# Fitting a nanobody to bacterial thioredoxin

An exposed tryptophan sits just before the active-site cysteines of bacterial thioredoxin, the target of this nanobody. Every binding effect described here, like every structure, is a computational prediction rather than a measurement.

Target sequence: MASPNVIEFSETNFSQEVASGTLVVADFWAPWCGPCRQLSPVIDKIADQYAGKVKVGKVNVDENMELATKYDVATIPRIMLFKGNDQPIFLHVGTIDPTSLTKVIDQNI

Starting nanobody: QLQLVESGGGLVQAGGSMRLSCAASRNVPLVWMGWHRQAPGKQRELVAKIVEGETYYADSVKGRFTISRDNTKNTVYLQMNSLKVEDTAVYYCAAVTEENFRFYWGQGTQVTVSS

Here is the predicted structure of the unmutated complex.
């Protein structure tokens, strides 16, 4: 079920990935969060759709609490976009439909 | 508006025991309660948590620390036995509400283990 195109972001790789210059879509989530699990298929679809063009991945905040704190992730799920540095260029709180997320991605490639 | 208040920290000799308490200011359903710690110069790390009734422990504390919860008081406890100098850290209580999955952190309490 999980897409192989979804990157597992962590404290060890996140800084490098967001600084790479390729657009990054990061989903901040946790296994015990129902709405986060409902968003997972949307993230899978987006990752497959943009494979090779956009880095799409997930941050499990239960395992990466310091990273979540750095970005002031006070609630989950959250979607953040990054391009070329560690400050996000887009923030969405809560779930998002694929059409809305695709629109934001296309505007920033 | 949830506040988490830690108590019970302080100085203890190696091999000793200490119990930390964390009380939520309101009695609301919590999906996650637990403890993190941050030693000087290190990243904050998970110590123990209760998630949906299940307990989890970091490998470094298994068998020595016990997390427990009193749902009638919305309070979580960390019983720390056989303390080591390496357990010296600021211990932070954390909780996540069921309603909106919102994270709350306590101010932290210092635990210092002397040899």
């Amino acid at each position: 079920m999980a897409s192989p195109n979804v990157i597992e972001f962590s404290e060890t790789n996140f800084s490098q990935e967001v600084a790479s210059g390729t657009l990054v879509v990061a989903d901040f989530w946790a296994p015990w969060c129902g709405p986060c699990r409902q968003l997972s298929p949307v993230i899978d679809k987006i990752a497959d759709q943009y494979a090779g063009k956009v880095k799409v991945g997930k941050v499990n905040v239960d395992e990466n609490m310091e990273l979540a704190t750095k970005y002031d992730v006070a609630t989950i799920p959250r979607i953040m976009l990054f391009k070329g540095n560690d400050q996000p260029i887009f923030l969405h709180v809560g779930t998002i439909d694929p059409t809305s997320l695709t629109k934001v991605i296309d505007q920033n490639i | 508006q949830l506040q988490l208040v830690e108590s019970g920290g302080g100085l203890v000799q190696a091999g000793g025991s200490m119990r930390l308490s964390c009380a939520a200011s309101r009695n609301v359903p919590l999906v996650w309660m637990g403890w993190h710690r941050q030693a000087p110069g290190k990243q904050r790390e998970l110590v123990a948590k209760i998630v949906e009734g299940e307990t989890y422990y970091a490998d470094s504390v298994k068998g020595r620390f016990t997390i427990s919860r009193d749902n009638t008081k919305n309070t979580v406890y960390l019983q720390m036995n056989s303390l080591k100098v390496e357990d010296t850290a600021v211990y932070y209580c954390a909780a996540v509400t069921e309603e909106n999955f919102r994270f709350y952190w306590g101010q932290g309490t210092q635990v210092t283990v002397s040899s």

Numbering runs sequentially along each chain, without an antibody scheme, and both chains start out with a Trp32. The binder's loops, CDR1, CDR2 and CDR3, gather around target Trp32, while its framework meets target Met65 and Glu66. Changes are always to the binder, made on the best design so far and carried forward only where stated.

## Around the target's tryptophan

Problem: Binder Trp32 rests on target Trp32 and hydrogen-bonds to target Asp62. Binder Glu52 grazes the same tryptophan, and binder Arg102 lies against target Thr75. Is looser binding expected after Trp32Phe/Glu52Phe/Arg102Ile?

Solution: Yes, far looser binding is predicted. No reliable pose emerges, and the blame cannot be assigned to any one change.

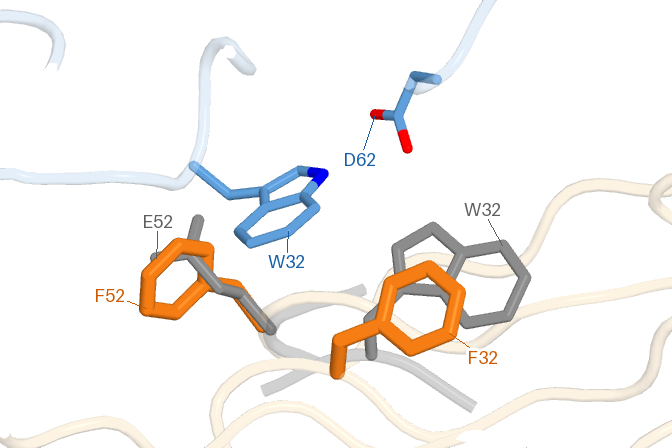
Trp32Phe and Glu52Phe are shown near target Trp32 and Asp62, with old side chains gray, new ones orange and target residues blue. Dashes in these pictures mark polar contacts in a single prediction; only those that persist from model to model count as bonds in the text.

Problem: Trp32Tyr alone replaces the binder ring that meets target Trp32 and Asp62. Is it likely to strengthen binding?

Solution: Yes, predicted binding improves, and Tyr32 is kept. It gives up the Asp62 hydrogen bond but touches target Trp32 and Met65. Binder Glu52 also settles against the tryptophan, and binder Phe101 gains a backbone hydrogen bond with target Ile76. The smaller ring may let the loops seat more closely.

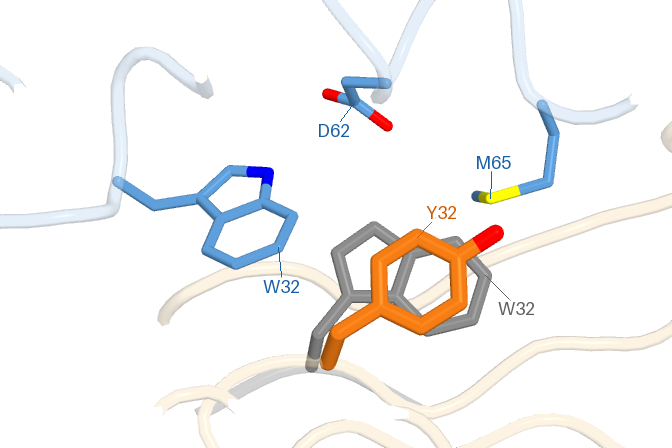
Trp32Tyr is shown with target Trp32, Asp62 and Met65.

## CDR3 along the target's loop

Problem: Binder Phe103 nestles among target Trp32, Val61, Met65 and Ile76, pairing its backbone with target Ala74. Tell me if Phe103Asn compromises predicted binding.

Solution: It does, severely. The binder cannot be placed with confidence, probably because a small polar amide is a poor match for this hydrophobic patch.

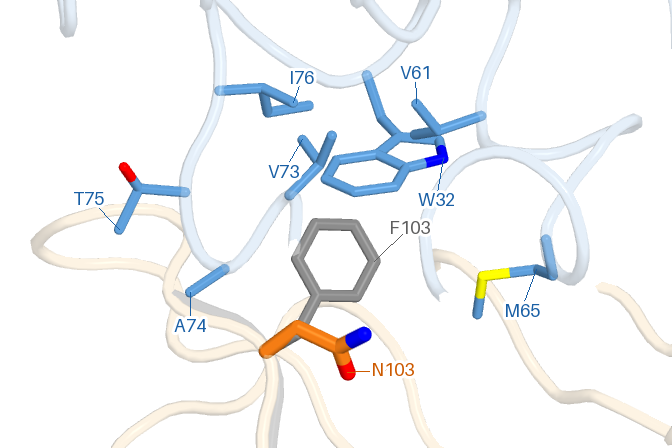
Phe103Asn is shown among target Trp32, Val61, Met65, Ala74 and Ile76.

Problem: Binder Arg102 leans on target Thr75. Will the modelled target be held less tightly after Arg102Lys?

Solution: Yes, less tightly in the prediction. Lysine only brushes target Ala74 and Thr75, although binder Asn100 and Phe101 gain backbone hydrogen bonds to Thr75. Since the charge is unchanged, arginine's broader, flatter tip may be what matters.

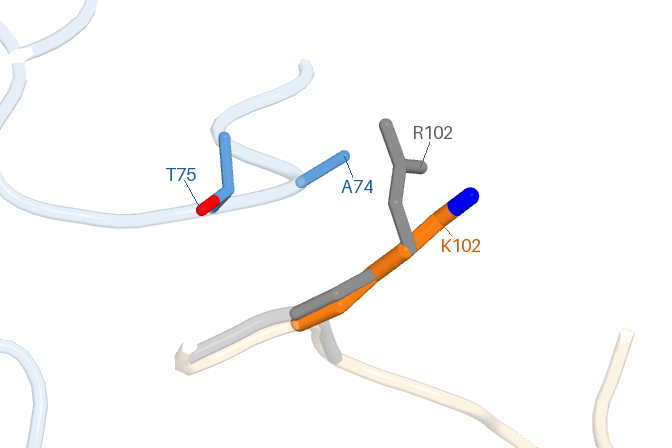
Arg102Lys is shown beside target Ala74 and Thr75.

## The loops enclosing the active site

Problem: Binder Val31 sits against target Trp32. Is Val31Leu likely to strengthen binding?

Solution: No, it is predicted to weaken it greatly, leaving no dependable pose. Leucine is also hydrophobic, so its extra length may crowd the tryptophan.

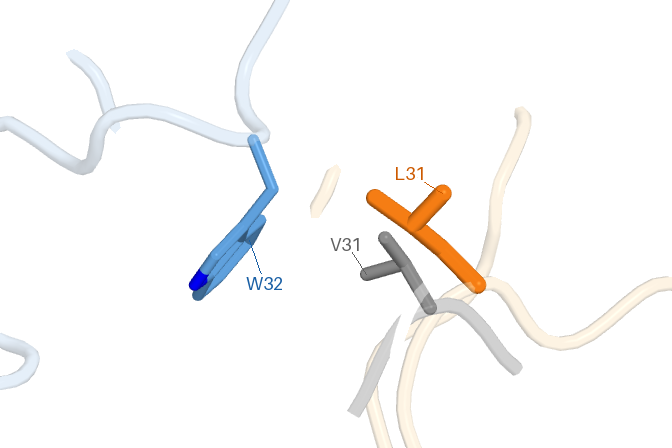
Val31Leu is shown next to target Trp32.

Problem: Binder Glu52 also rests on target Trp32. Tell me if Glu52Asp compromises predicted binding.

Solution: No, computed binding is about the same, and Glu52 stays. The shorter aspartate scarcely reaches the ring, suggesting that this contact contributes little.

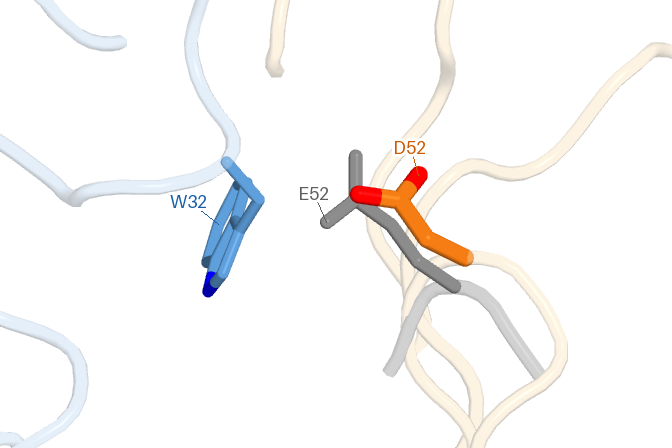
Glu52Asp is shown near target Trp32.

Problem: Binder Phe101 covers target Trp32, Cys33 and Pro35, with a backbone bond to target Ile76. Is looser binding expected after Phe101Met?

Solution: Yes, predicted binding loosens. Methionine keeps those contacts and adds packing against Ile76, but binder Tyr32 and His36 lose touch with target Met65. A rigid ring may brace the interface better than a flexible chain.

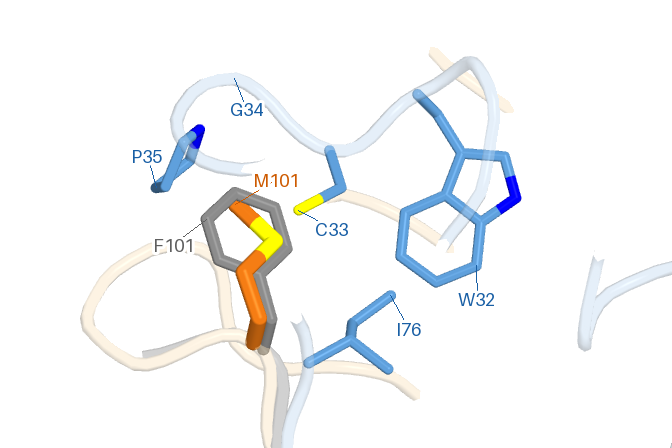
Phe101Met is shown with target Trp32, Cys33, Pro35 and Ile76.

Problem: Binder Tyr32 spans target Trp32 and Met65. Is Tyr32Glu likely to strengthen binding?

Solution: No, much weaker binding is predicted, with no convincing pose. Glutamate removes the aromatic surface and would bring negative charge near target Asp62, both plausible penalties.

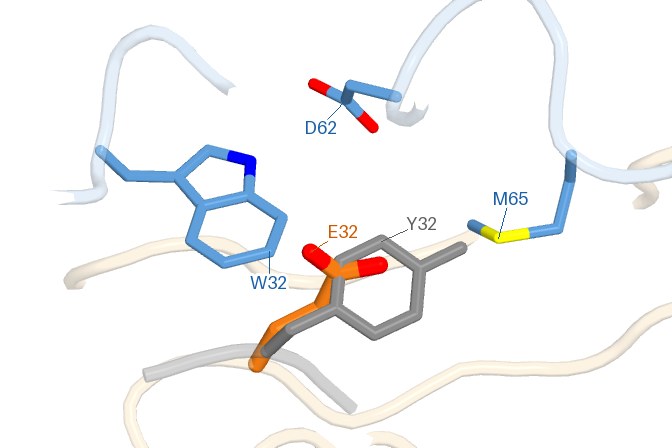
Tyr32Glu is laid onto the earlier design's pose, beside target Trp32, Asp62 and Met65.

Problem: Phe101Tyr adds a hydroxyl to the binder ring covering target Trp32, Cys33 and Pro35. Tell me if it compromises predicted binding.

Solution: It doesn't; predicted binding strengthens, and Tyr101 is kept. The ring's contacts persist, and it adds a hydrogen bond to the backbone of target Gly34, which may explain the gain. Binder Arg44 also regains a backbone bond to target Glu66.

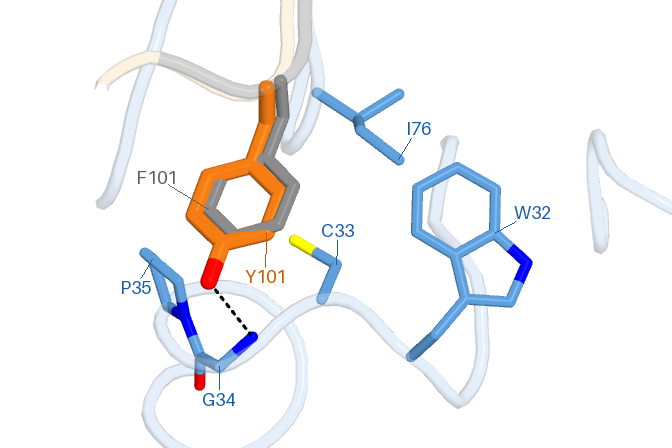
Phe101Tyr is shown with target Trp32, Cys33, Gly34 and Pro35.

Problem: Binder Tyr32 now rests mainly on target Trp32. Will the modelled target be held less tightly after Tyr32Leu?

Solution: Yes, far less tightly in the prediction. Leucine still touches the tryptophan, but binder Arg44 loses its bond to target Glu66, and binder Phe103 leaves target Met65. A flat ring here may help align the wider interface.

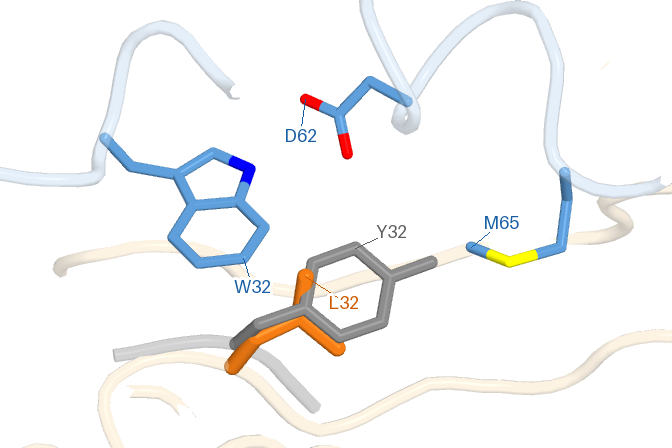
Tyr32Leu is shown with target Trp32, Asp62 and Met65.

Problem: Val31Ala trims another binder side chain that lies on target Trp32. Is it likely to strengthen binding?

Solution: No, it is predicted to be neutral, so Val31 stays. Alanine still reaches the ring, though binder Arg44 loses its bond to target Glu66. This position seems to tolerate shrinking better than growth.

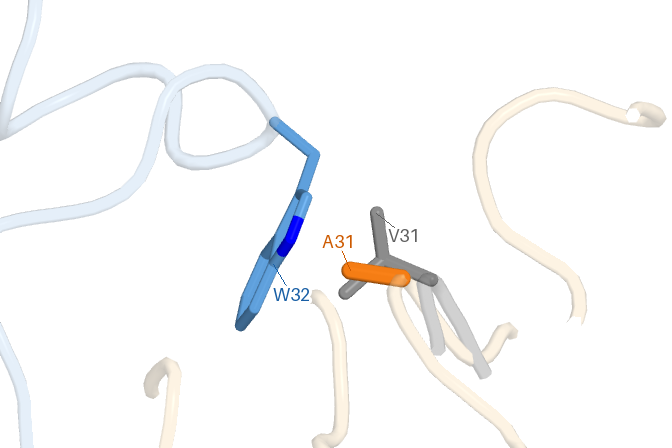
Val31Ala is shown next to target Trp32.

## The hydrophobic patch and its outskirts

Problem: In the binder, Glu98 makes no lasting contact, Asn100 skims target Thr75 and Ile76, and Phe103 fills the patch between target Trp32 and Met65. Tell me if Glu98Leu/Asn100Met/Phe103Ile compromises predicted binding.

Solution: Yes, computed binding suffers badly. Ile103 keeps the backbone bond with target Ala74 but loses the ring's packing, while Leu98 and Met100 add no contacts. The lost packing may contribute, but these changes cannot be judged separately.

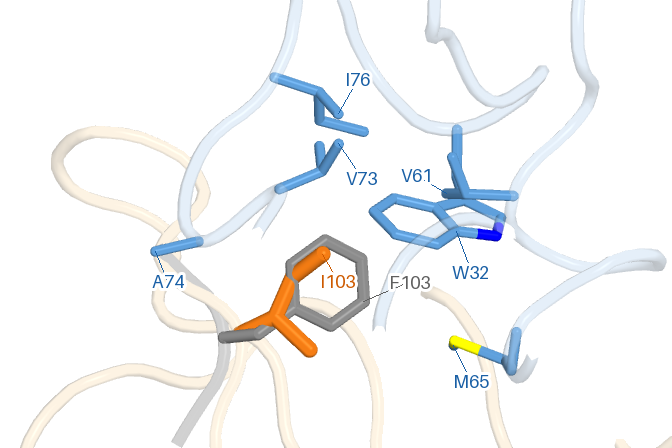
Phe103Ile is shown among target Trp32, Val61, Met65, Ala74 and Ile76.

Problem: Binder Glu54, in CDR2, has no stable contact with the target. Is looser binding expected after Glu54Arg?

Solution: Yes, predicted binding is looser. Arginine finds no steady partner either, so the contacts do not explain the loss.

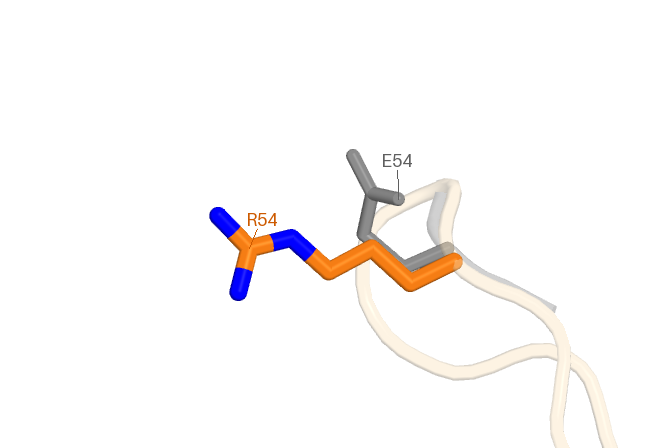
Glu54Arg is shown with no target residue close enough to draw.

Problem: Tyr101Ala/Arg102His/Phe103Asp replaces the CDR3 stretch that covers the target's active site, Thr75 and hydrophobic patch. Is it likely to strengthen binding?

Solution: No, predicted binding falls sharply, and the pose becomes uncertain. Removing both rings and facing a nonpolar surface with a charge are plausible causes, though neither is isolated.

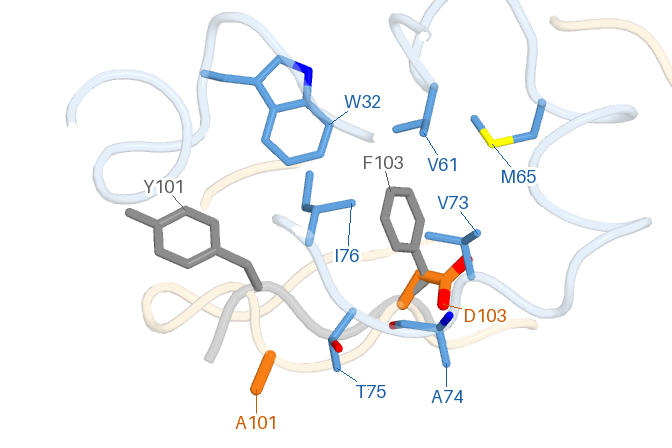
Phe103Asp and Tyr101Ala are laid onto the earlier design's pose, near target Trp32, Val61, Met65 and Ile76.

Problem: Tyr32Phe removes the hydroxyl from a binder ring lying on target Trp32. Tell me if it compromises predicted binding.

Solution: Yes, modelled binding weakens. Phenylalanine still meets the tryptophan, so the hydroxyl seems to help in a way the contacts do not reveal.

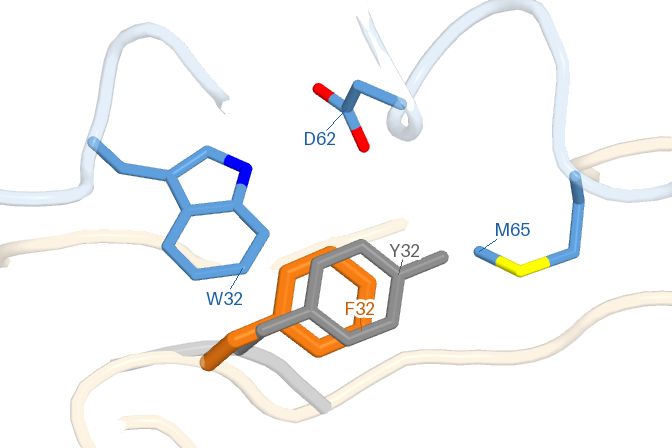
Tyr32Phe is shown with target Trp32, Asp62 and Met65.

Problem: Binder Val28 has no steady target contact, binder Asn100 grazes target Thr75 and Ile76, and binder Phe103 occupies the hydrophobic patch. Is looser binding expected after Val28Ile/Asn100Asp/Phe103Trp?

Solution: Yes, the predicted grip loosens. Trp103 retains target Trp32 and Met65 but loses Val61 and Ile76, and binder His36 and Arg44 lose contacts too. The larger ring may fit poorly, although its companions could share the blame.

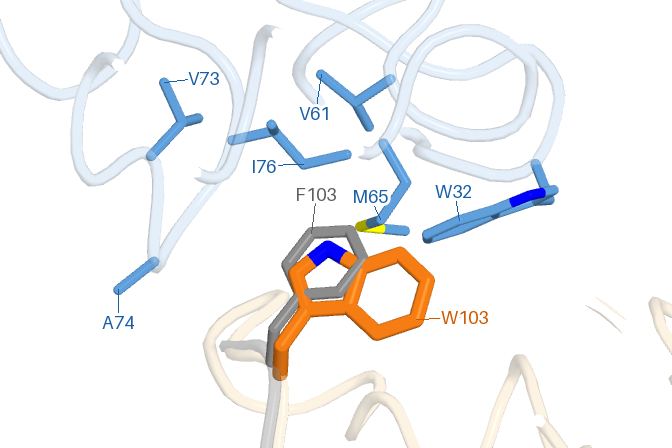
Phe103Trp is shown among target Trp32, Val61, Met65 and Ile76.

Problem: Binder Glu54 and Thr55 make no lasting target contacts, whereas binder Phe103 touches target Trp32, Val61, Met65 and Ile76. Is Glu54Arg/Thr55Ala/Phe103Ile likely to strengthen binding?

Solution: Yes, stronger binding is predicted, and all three changes are kept. Ile103 retains only the Met65 packing and the backbone bond with target Ala74. Binder His36 gains a hydrogen bond to target Glu66, and binder Lys49 gains one to the backbone of target Asp62. Binder Arg44 trades its Glu66 bond for packing, binder Gln43 leaves Glu66, and binder Tyr101 loses its bond to target Gly34.

The binder may have reseated slightly. Glu54Arg alone and Phe103Ile in other company fare poorly, but Thr55Ala is never tried alone, so the credit belongs to the combination.

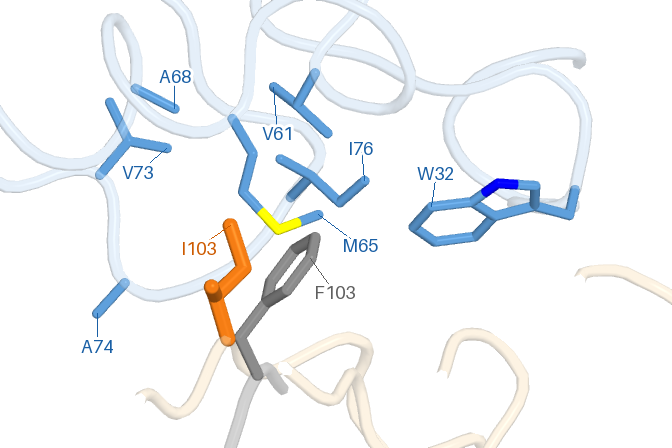
Phe103Ile is shown among target Trp32, Val61, Met65, Ala68 and Ala74.

Problem: Binder Tyr32 touches target Trp32 and Met65, binder Tyr101 covers the active site, and binder Arg102 lies along target Ala74 and Thr75. Tell me if Tyr32Leu/Tyr101Asn/Arg102Phe compromises predicted binding.

Solution: Yes, computed binding drops steeply, and no trustworthy pose remains. Losing both tyrosine rings around the target's tryptophan is a likely cause, consistent with the earlier Tyr32Leu result.

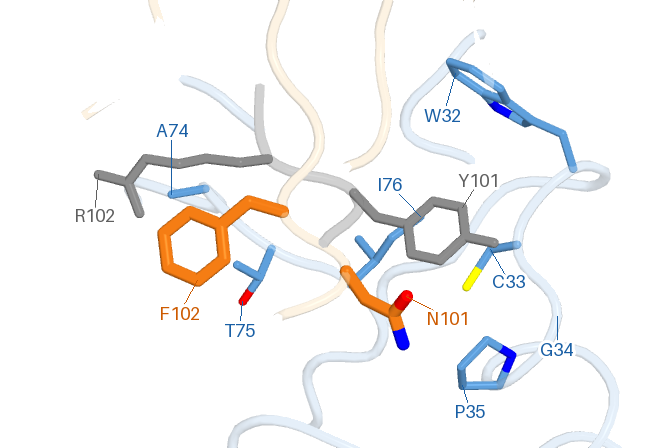
Tyr101Asn and Arg102Phe are shown with target Trp32, Cys33, Pro35, Ala74 and Thr75.

## The whole interface

The best design overall carries Trp32Tyr/Glu54Arg/Thr55Ala/Phe101Tyr/Phe103Ile and is predicted to bind far better than the starting nanobody.

Final sequence: QLQLVESGGGLVQAGGSMRLSCAASRNVPLVYMGWHRQAPGKQRELVAKIVEGRAYYADSVKGRFTISRDNTKNTVYLQMNSLKVEDTAVYYCAAVTEENYRIYWGQGTQVTVSS

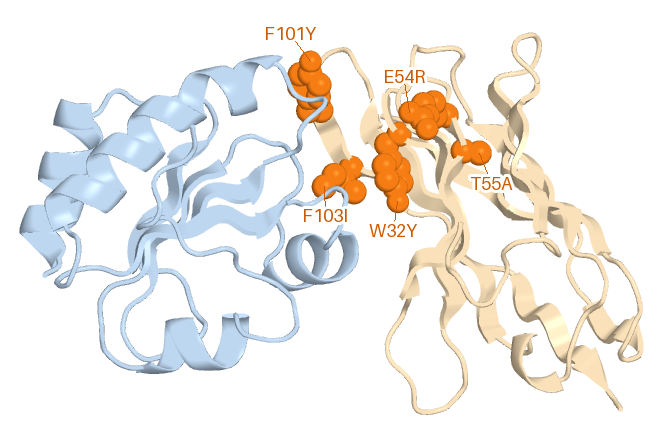
The final complex shows the target in pale blue and the binder in pale orange, with side chains that differ from the start as orange spheres.

The predictions favor a binder that encloses target Trp32. Tyrosine is the best residue tried at binder positions 32 and 101, supported by a small side chain at 31 and valines at 51 and 96. CDR3 pairs its backbone with target Ala74 and Ile76, with arginine preferred to lysine at binder position 102. Position 103 needs a hydrophobic side chain against target Met65: phenylalanine, or isoleucine when accompanied by Arg54 and Ala55.

Around this core, binder Lys49 forms a salt bridge with target Asp62, while binder His36 and Trp105 hydrogen-bond to target Glu66 and Thr69, respectively. These positions are never varied, so their importance is untested.

The predictions argue against leucine at binder position 31, nonaromatic residues at 32 or 101, and small polar or acidic residues at 103.